Substitutions in a nanobody against a bacterial deaminase

The target was a bacterial reactive intermediate/imine deaminase.

Target sequence: MSMEEIATTAAPAAIGPYSQGIRAGEFVFFSGQIPLTPDGEVVTGAIEVQTRQVMQNMRAVLEAAGLTTSDVVKTTIYLTDLDDFATVNDVYAGYFDEPAPARACVEVAGLPKGVSIEIEWIAWSGRQK

Starting nanobody, numbered sequentially along the chain: EVQLVESGGGLVQAGESLRLSCAASGSSSSFIRQGWYRQPPGKQREGVAAIFDDGGTMYAESVKGRFAISKANAKNTVYLQMNSLRPEDTAVYYCKVFQKNKYYWGQGTQVTVSS

A model of the two together, with the target as the first chain:
């Protein structure tokens, strides 16, 4: 099994020792996305707006892998405030078809650049082969 | 309560085109995602195309390059332009939207492509 790097300029660049995504066999593992624009600007304001940016970044790196949100099998949502979960969920849910991916959501003490939300996910490419 | 009505289905010959429409009523807000699905005879319903509120689109591999999804927000309508139709595109086509933690489906419109 070889690993293939997934990279795109349509999502925030990897600015450290990580890849935006790694394909290993039929699975693709994606780095967590925070509410940054592709140019690296932090998206501020309501948690809904921040969540939309995270989901747009997700779609961009999925597209670079030749995948869609329908190929996502697991997500993990990190929040600095679980009181935001219902609002995040309303936005998040609109990006997935049935059945939705498996999911965890947890509260954390902090996230990079002081943002309020980060999402990471795993996709499976088995339907496309 | 959101209601979806598909139209534009029919019988066509292989290689021809059809345009499906899905009009939404009962909501004043836009949808994050609007999608088209199809159920071929004797098979499971499958995704065809989706369009997001930012204009981004997704397509099933079997229709890429032949089908185009678009929307007219002022009319609360999503379209599916189907070009170069093949007999295997024969199916009931459904639109689907998600709003406020609930999925809404249209009644479906039949597309039949004869060889």

Nothing was measured at the bench; all structures and effects on binding are computed predictions.

The first step was D54E in CDR2, where the binder's Asp54 lay against target Gln56 and formed a salt bridge with Arg59. With D54E, the binder was expected to bind about as tightly. Glutamate kept both interactions, although binder Asn101 lost its hydrogen bond to target Asp90. The site apparently had room for a longer acid, and the starting design remained the template.

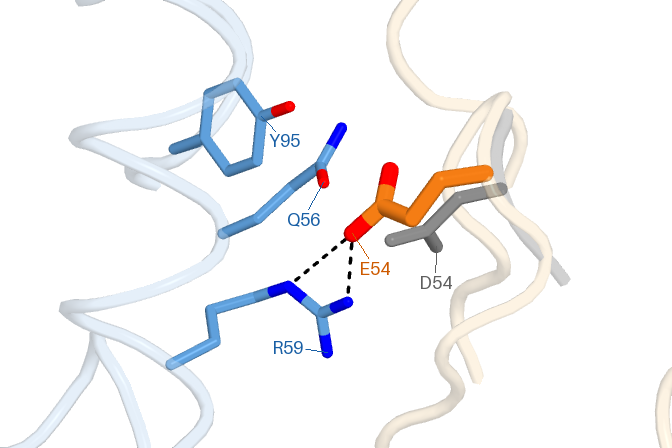
D54E beside target Gln56, Arg59 and Tyr95, with the old side chain gray, the new one orange and target residues blue. In every panel, a dashed line is a polar contact in that particular model; the text follows the consensus of the predictions, so the two can differ.

Y103D replaced a CDR3 tyrosine that hydrogen-bonded to the backbone of target Phe96 and rested on Glu98. Modelling suggested poorer binding, and the variant could not be placed reliably. Aspartate removed the ring and probably brought negative charge too near the target's Asp97 and Glu98.

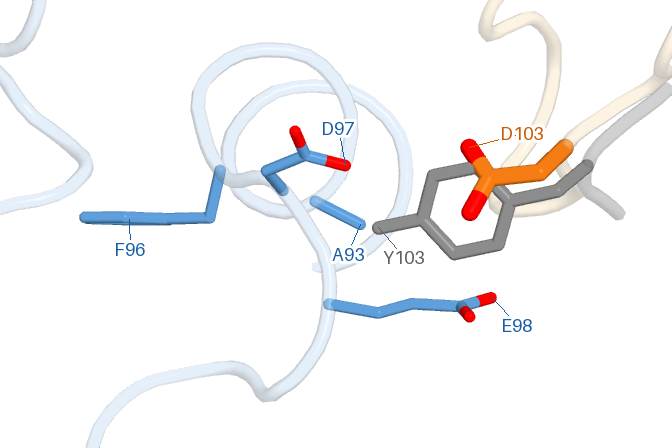
Y103D laid onto the template's pose, near target Ala93, Phe96, Asp97 and Glu98.

Y103W exchanged the same tyrosine, with its contacts to target Phe96 and Glu98, for tryptophan. Predicted binding improved greatly, and this became the template. Trp103 settled against target Gly94, and binder Phe98 reached target Asp90. Glycine leaves the helix backbone exposed, which plausibly suits a broad, flat indole. The gain came despite losing the tyrosine's contacts and those of binder Ile32, Lys96 and Asn101 with target Gly94, Asp97 and Asp90, respectively, the last being a hydrogen bond.

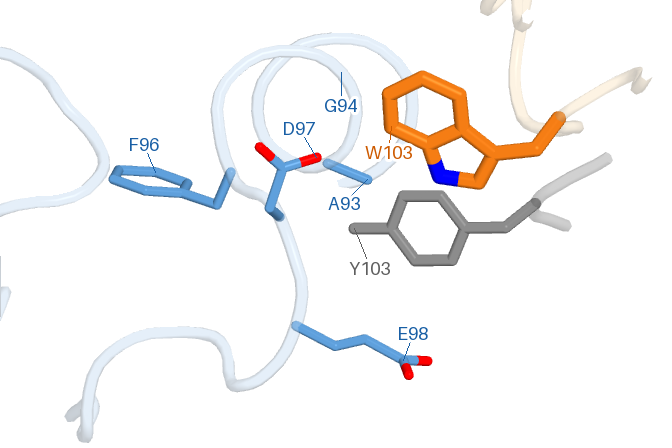
Y103W with target Ala93, Gly94, Phe96, Asp97 and Glu98.

G56Q added a side chain in CDR2, where Gly56 only grazed target Arg59. With it, the binder was expected to bind much less tightly. The glutamine lay against Arg59, so the contacts did not explain the loss. The loop may need a backbone conformation that glycine adopts most easily.

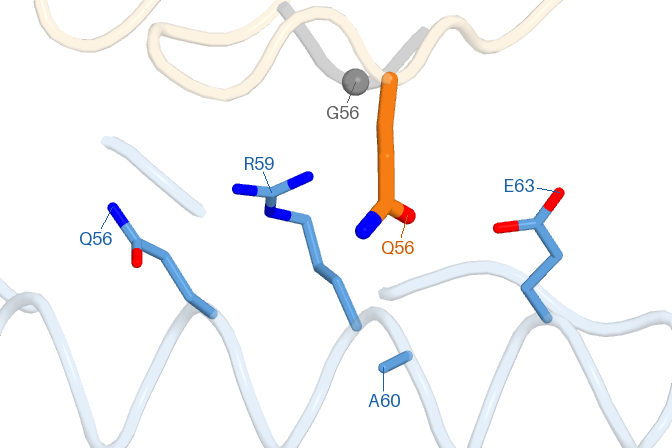
G56Q near target Gln56, Arg59, Ala60 and Glu63.

F52H altered the CDR2 phenylalanine that sat against target Arg59 and Tyr95. The calculation suggested far poorer binding and gave no trustworthy pose. A phenyl ring can pair with both an arginine and a tyrosine, and the smaller, more polar imidazole was probably an inadequate replacement.

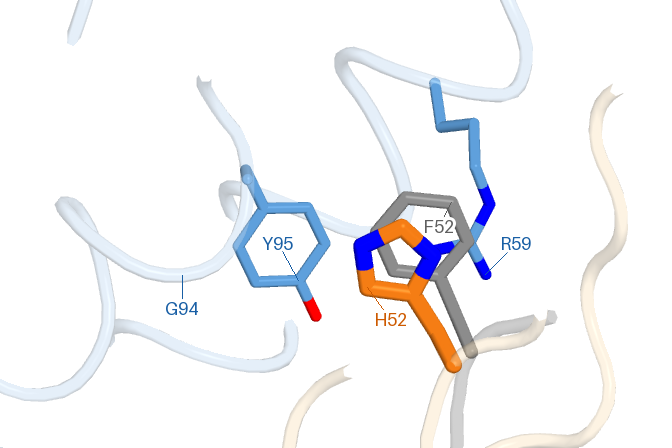
F52H with target Arg59, Gly94 and Tyr95.

D54R reversed the charge of the aspartate touching target Gln56 and Arg59. Predicted binding deteriorated sharply, with no dependable placement of the binder. A long, positive side chain would likely be repelled by Arg59 and could also crowd the helix.

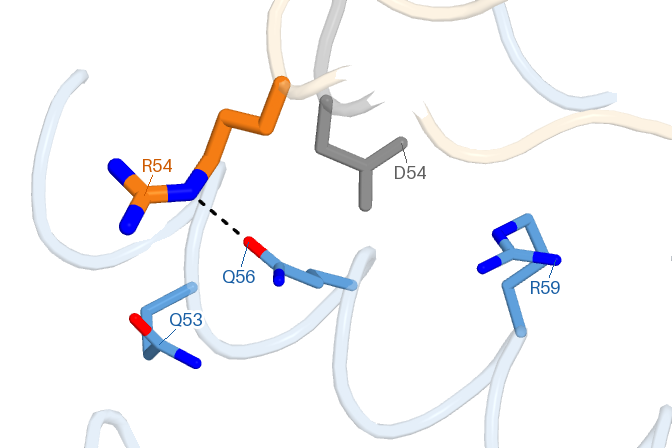
D54R near target Gln53, Gln56 and Arg59.

The next step combined I32L, F52D and N101E. In the template, Ile32 of CDR1 contacted target Arg52, Val91 and Tyr95, Phe52 met Arg59 and Tyr95, and Asn101 of CDR3 touched Asp90. With all three, the binder was expected to bind far less tightly, and its position was uncertain. Losing the phenyl ring and putting an acid beside Asp90 were both plausible causes, but could not be separated.

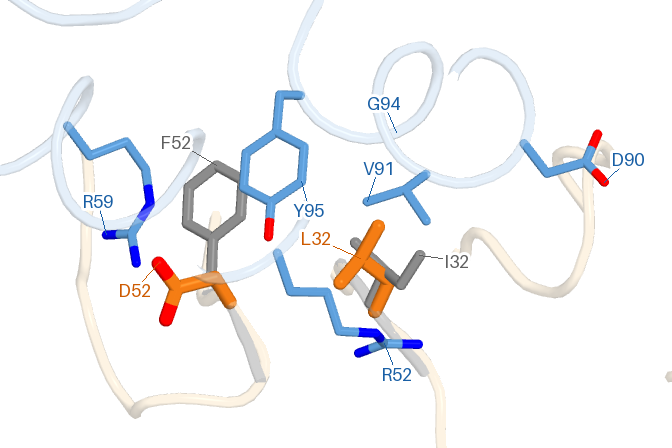
I32L and F52D laid onto the template's pose, with target Arg52, Arg59, Asp90, Val91, Gly94 and Tyr95.

F52I put a branched hydrocarbon in place of the ring against target Arg59 and Tyr95. Modelling suggested much poorer binding. Isoleucine held on to Tyr95 but missed Arg59. Binder Ile32 and Arg33 gained contact with target Gly94, and the salt bridge to Asp97 passed from binder Arg33 to Lys96, while Phe98 and Asn101 left target Asp90. Hydrophobicity alone seemed insufficient; the position probably needed a large, nonpolar ring.

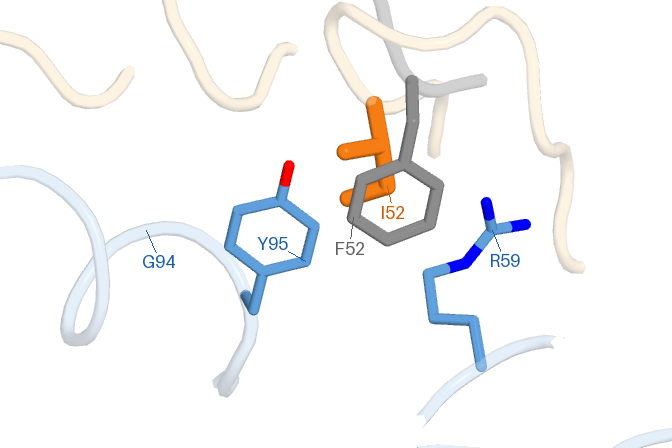
F52I with target Arg59, Gly94 and Tyr95.

F52V, D54Y and F98H came together, replacing Phe52 against target Arg59 and Tyr95, Asp54 against Gln56 and Arg59, and CDR3's Phe98 against Asp90, Ala93 and Gly94. Predicted binding fell far below the template's, and no convincing complex emerged. Valine at 52 fitted the earlier pattern, though any of the three could have contributed.

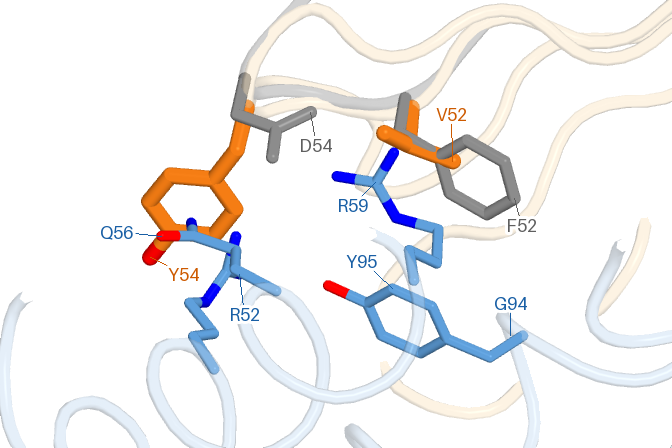
D54Y and F52V laid onto the template's pose, with target Arg52, Gln56, Arg59, Gly94 and Tyr95.

M58E changed a CDR2 methionine that touched only target Thr68. With M58E, the binder was expected to bind more tightly, and this became the template. Glutamate kept Thr68, formed a salt bridge with Arg59 and hydrogen-bonded to both the backbone and side chain of Thr69. Binder Ile32 and Arg33 also reached target Gly94, and binder Asp53 hydrogen-bonded to Tyr95. The carboxylate likely satisfied polar groups that methionine had left unpaired.

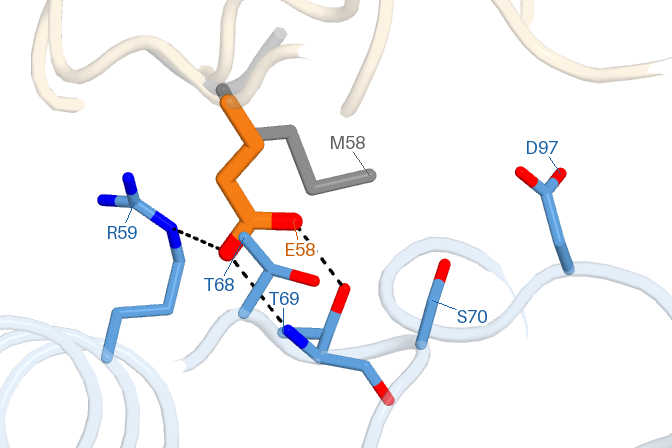
M58E with target Arg59, Thr68, Thr69, Ser70 and Asp97.

E58H then replaced that glutamate, which linked target Arg59, Thr68 and Thr69. The calculation suggested poorer binding. Histidine touched only Thr68, as methionine had, supporting the idea that the benefit came from the salt bridge and hydrogen bonds.

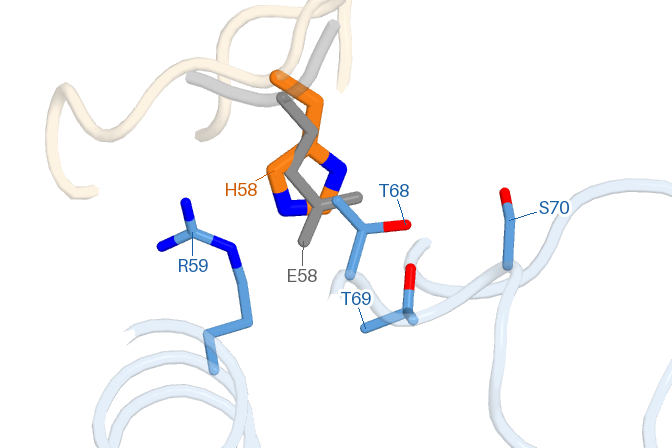
E58H with target Arg59, Thr68, Thr69 and Ser70.

I32Y, G56V and E58H were made at once. Ile32 had contacted target Arg52, Val91, Gly94 and Tyr95, Gly56 had brushed Arg59, and Glu58 had engaged Arg59, Thr68 and Thr69. Predicted binding deteriorated greatly, leaving the pose unresolved. E58H alone had cost less, so the bulkier residue at 32, at 56 or at both probably added to the loss.

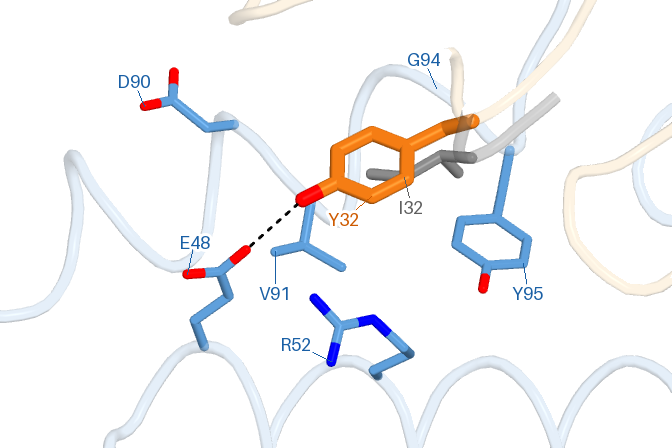
I32Y near target Glu48, Arg52, Asp90, Val91, Gly94 and Tyr95.

W103H shrank the ring lying on target Gly94. With W103H, the binder was expected to bind less tightly. Histidine touched target Glu98 instead. Binder Arg33 lost Gly94 and its hydrogen bond to the Tyr95 backbone, and Asp53 lost its bond to Tyr95. Of the residues tried here, only tryptophan was seen to reach Gly94, presumably because of its size.

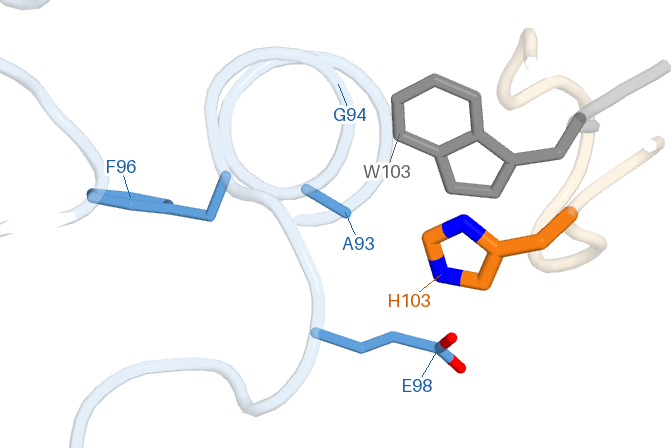
W103H with target Ala93, Gly94, Phe96 and Glu98.

D54N neutralized the aspartate that touched target Gln56 and paired with Arg59. Modelling suggested essentially unchanged binding, and the template was retained. Asparagine kept Gln56 without the salt bridge, binder Glu58 packed against Arg59, and binder Asp53 lost its hydrogen bond to Tyr95. The charge at 54 seemed dispensable, perhaps because Glu58 now supplied one.

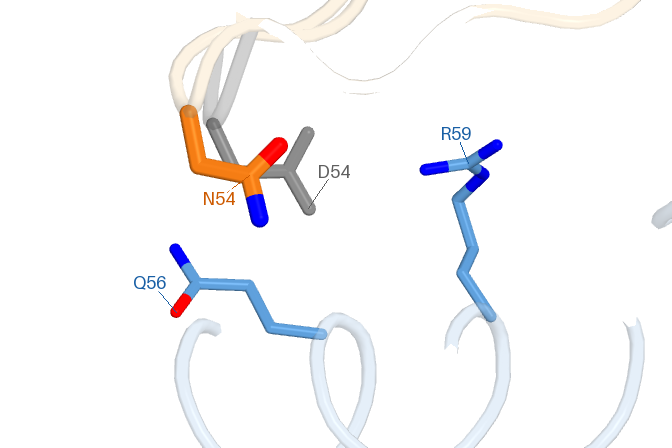
D54N with target Gln56 and Arg59.

Y59F removed the hydroxyl from a CDR2 tyrosine at the very edge of contact with target Thr68. Predicted binding held roughly steady, and the template stayed as it was. Phenylalanine was equally peripheral, so the hydroxyl probably contributed little.

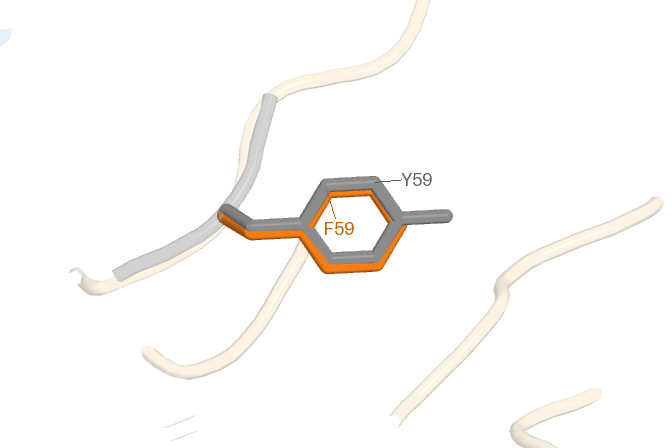
Y59F, with no target residue close enough to be drawn.

S28D, I32L and N101G were introduced together. Ser28 in CDR1 had no persistent target contact, Ile32 met target Arg52, Val91, Gly94 and Tyr95, and Asn101 touched Asp90. With these substitutions, the binder was expected to bind more tightly, and all three were kept. Asp28 remained off the interface, Leu32 retained all but Arg52, and Gly101 scarcely reached Asp90. Binder Arg33 lost target Gly94, Asp53 its hydrogen bond to Tyr95, and Asp54 its salt bridge with Arg59. The contacts did not account for the gain, and no single substitution could be credited.

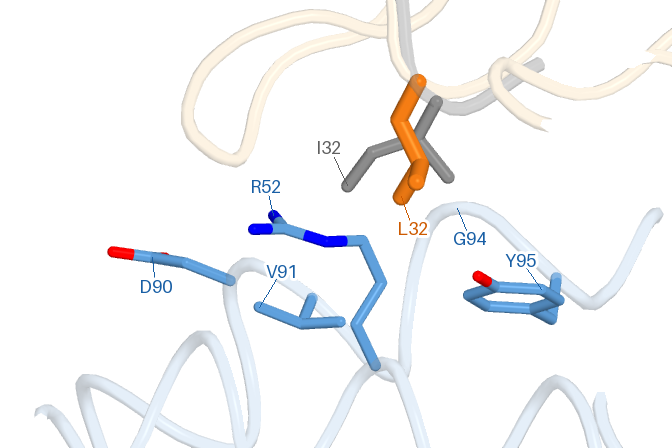
I32L with target Arg52, Asp90, Val91, Gly94 and Tyr95.

This was the best design overall, carrying S28D, I32L, M58E, N101G and Y103W. It was predicted to bind far better than the start, with a confidently modelled interface.

Final sequence: EVQLVESGGGLVQAGESLRLSCAASGSDSSFLRQGWYRQPPGKQREGVAAIFDDGGTEYAESVKGRFAISKANAKNTVYLQMNSLRPEDTAVYYCKVFQKGKWYWGQGTQVTVSS

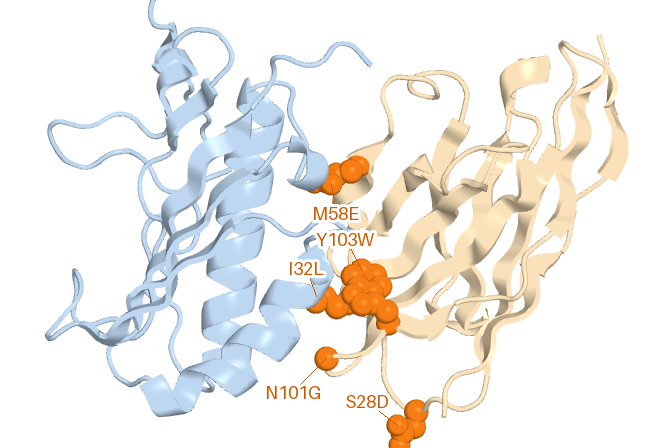
The final complex, with the target pale blue, the binder pale orange and side chains differing from the start as orange spheres.

Taken together, the predictions favored nonpolar cover for the target helix from Asp90 to Tyr95: leucine or isoleucine at binder position 32, Phe98 over Ala93 and Gly94, and above all tryptophan at 103. They favored phenylalanine at 52 against target Arg59 and Tyr95, and glutamate at 58 joining Arg59 to Thr69. Binder Arg33, Tyr37 and Lys96 supplied salt bridges and hydrogen bonding to target Asp97, though they were never varied. Position 54 accepted an acid or asparagine, and 59 either tyrosine or phenylalanine. The predictions argued against replacing Phe52, adding a side chain at 56, placing arginine at 54, or putting a smaller polar residue at 103.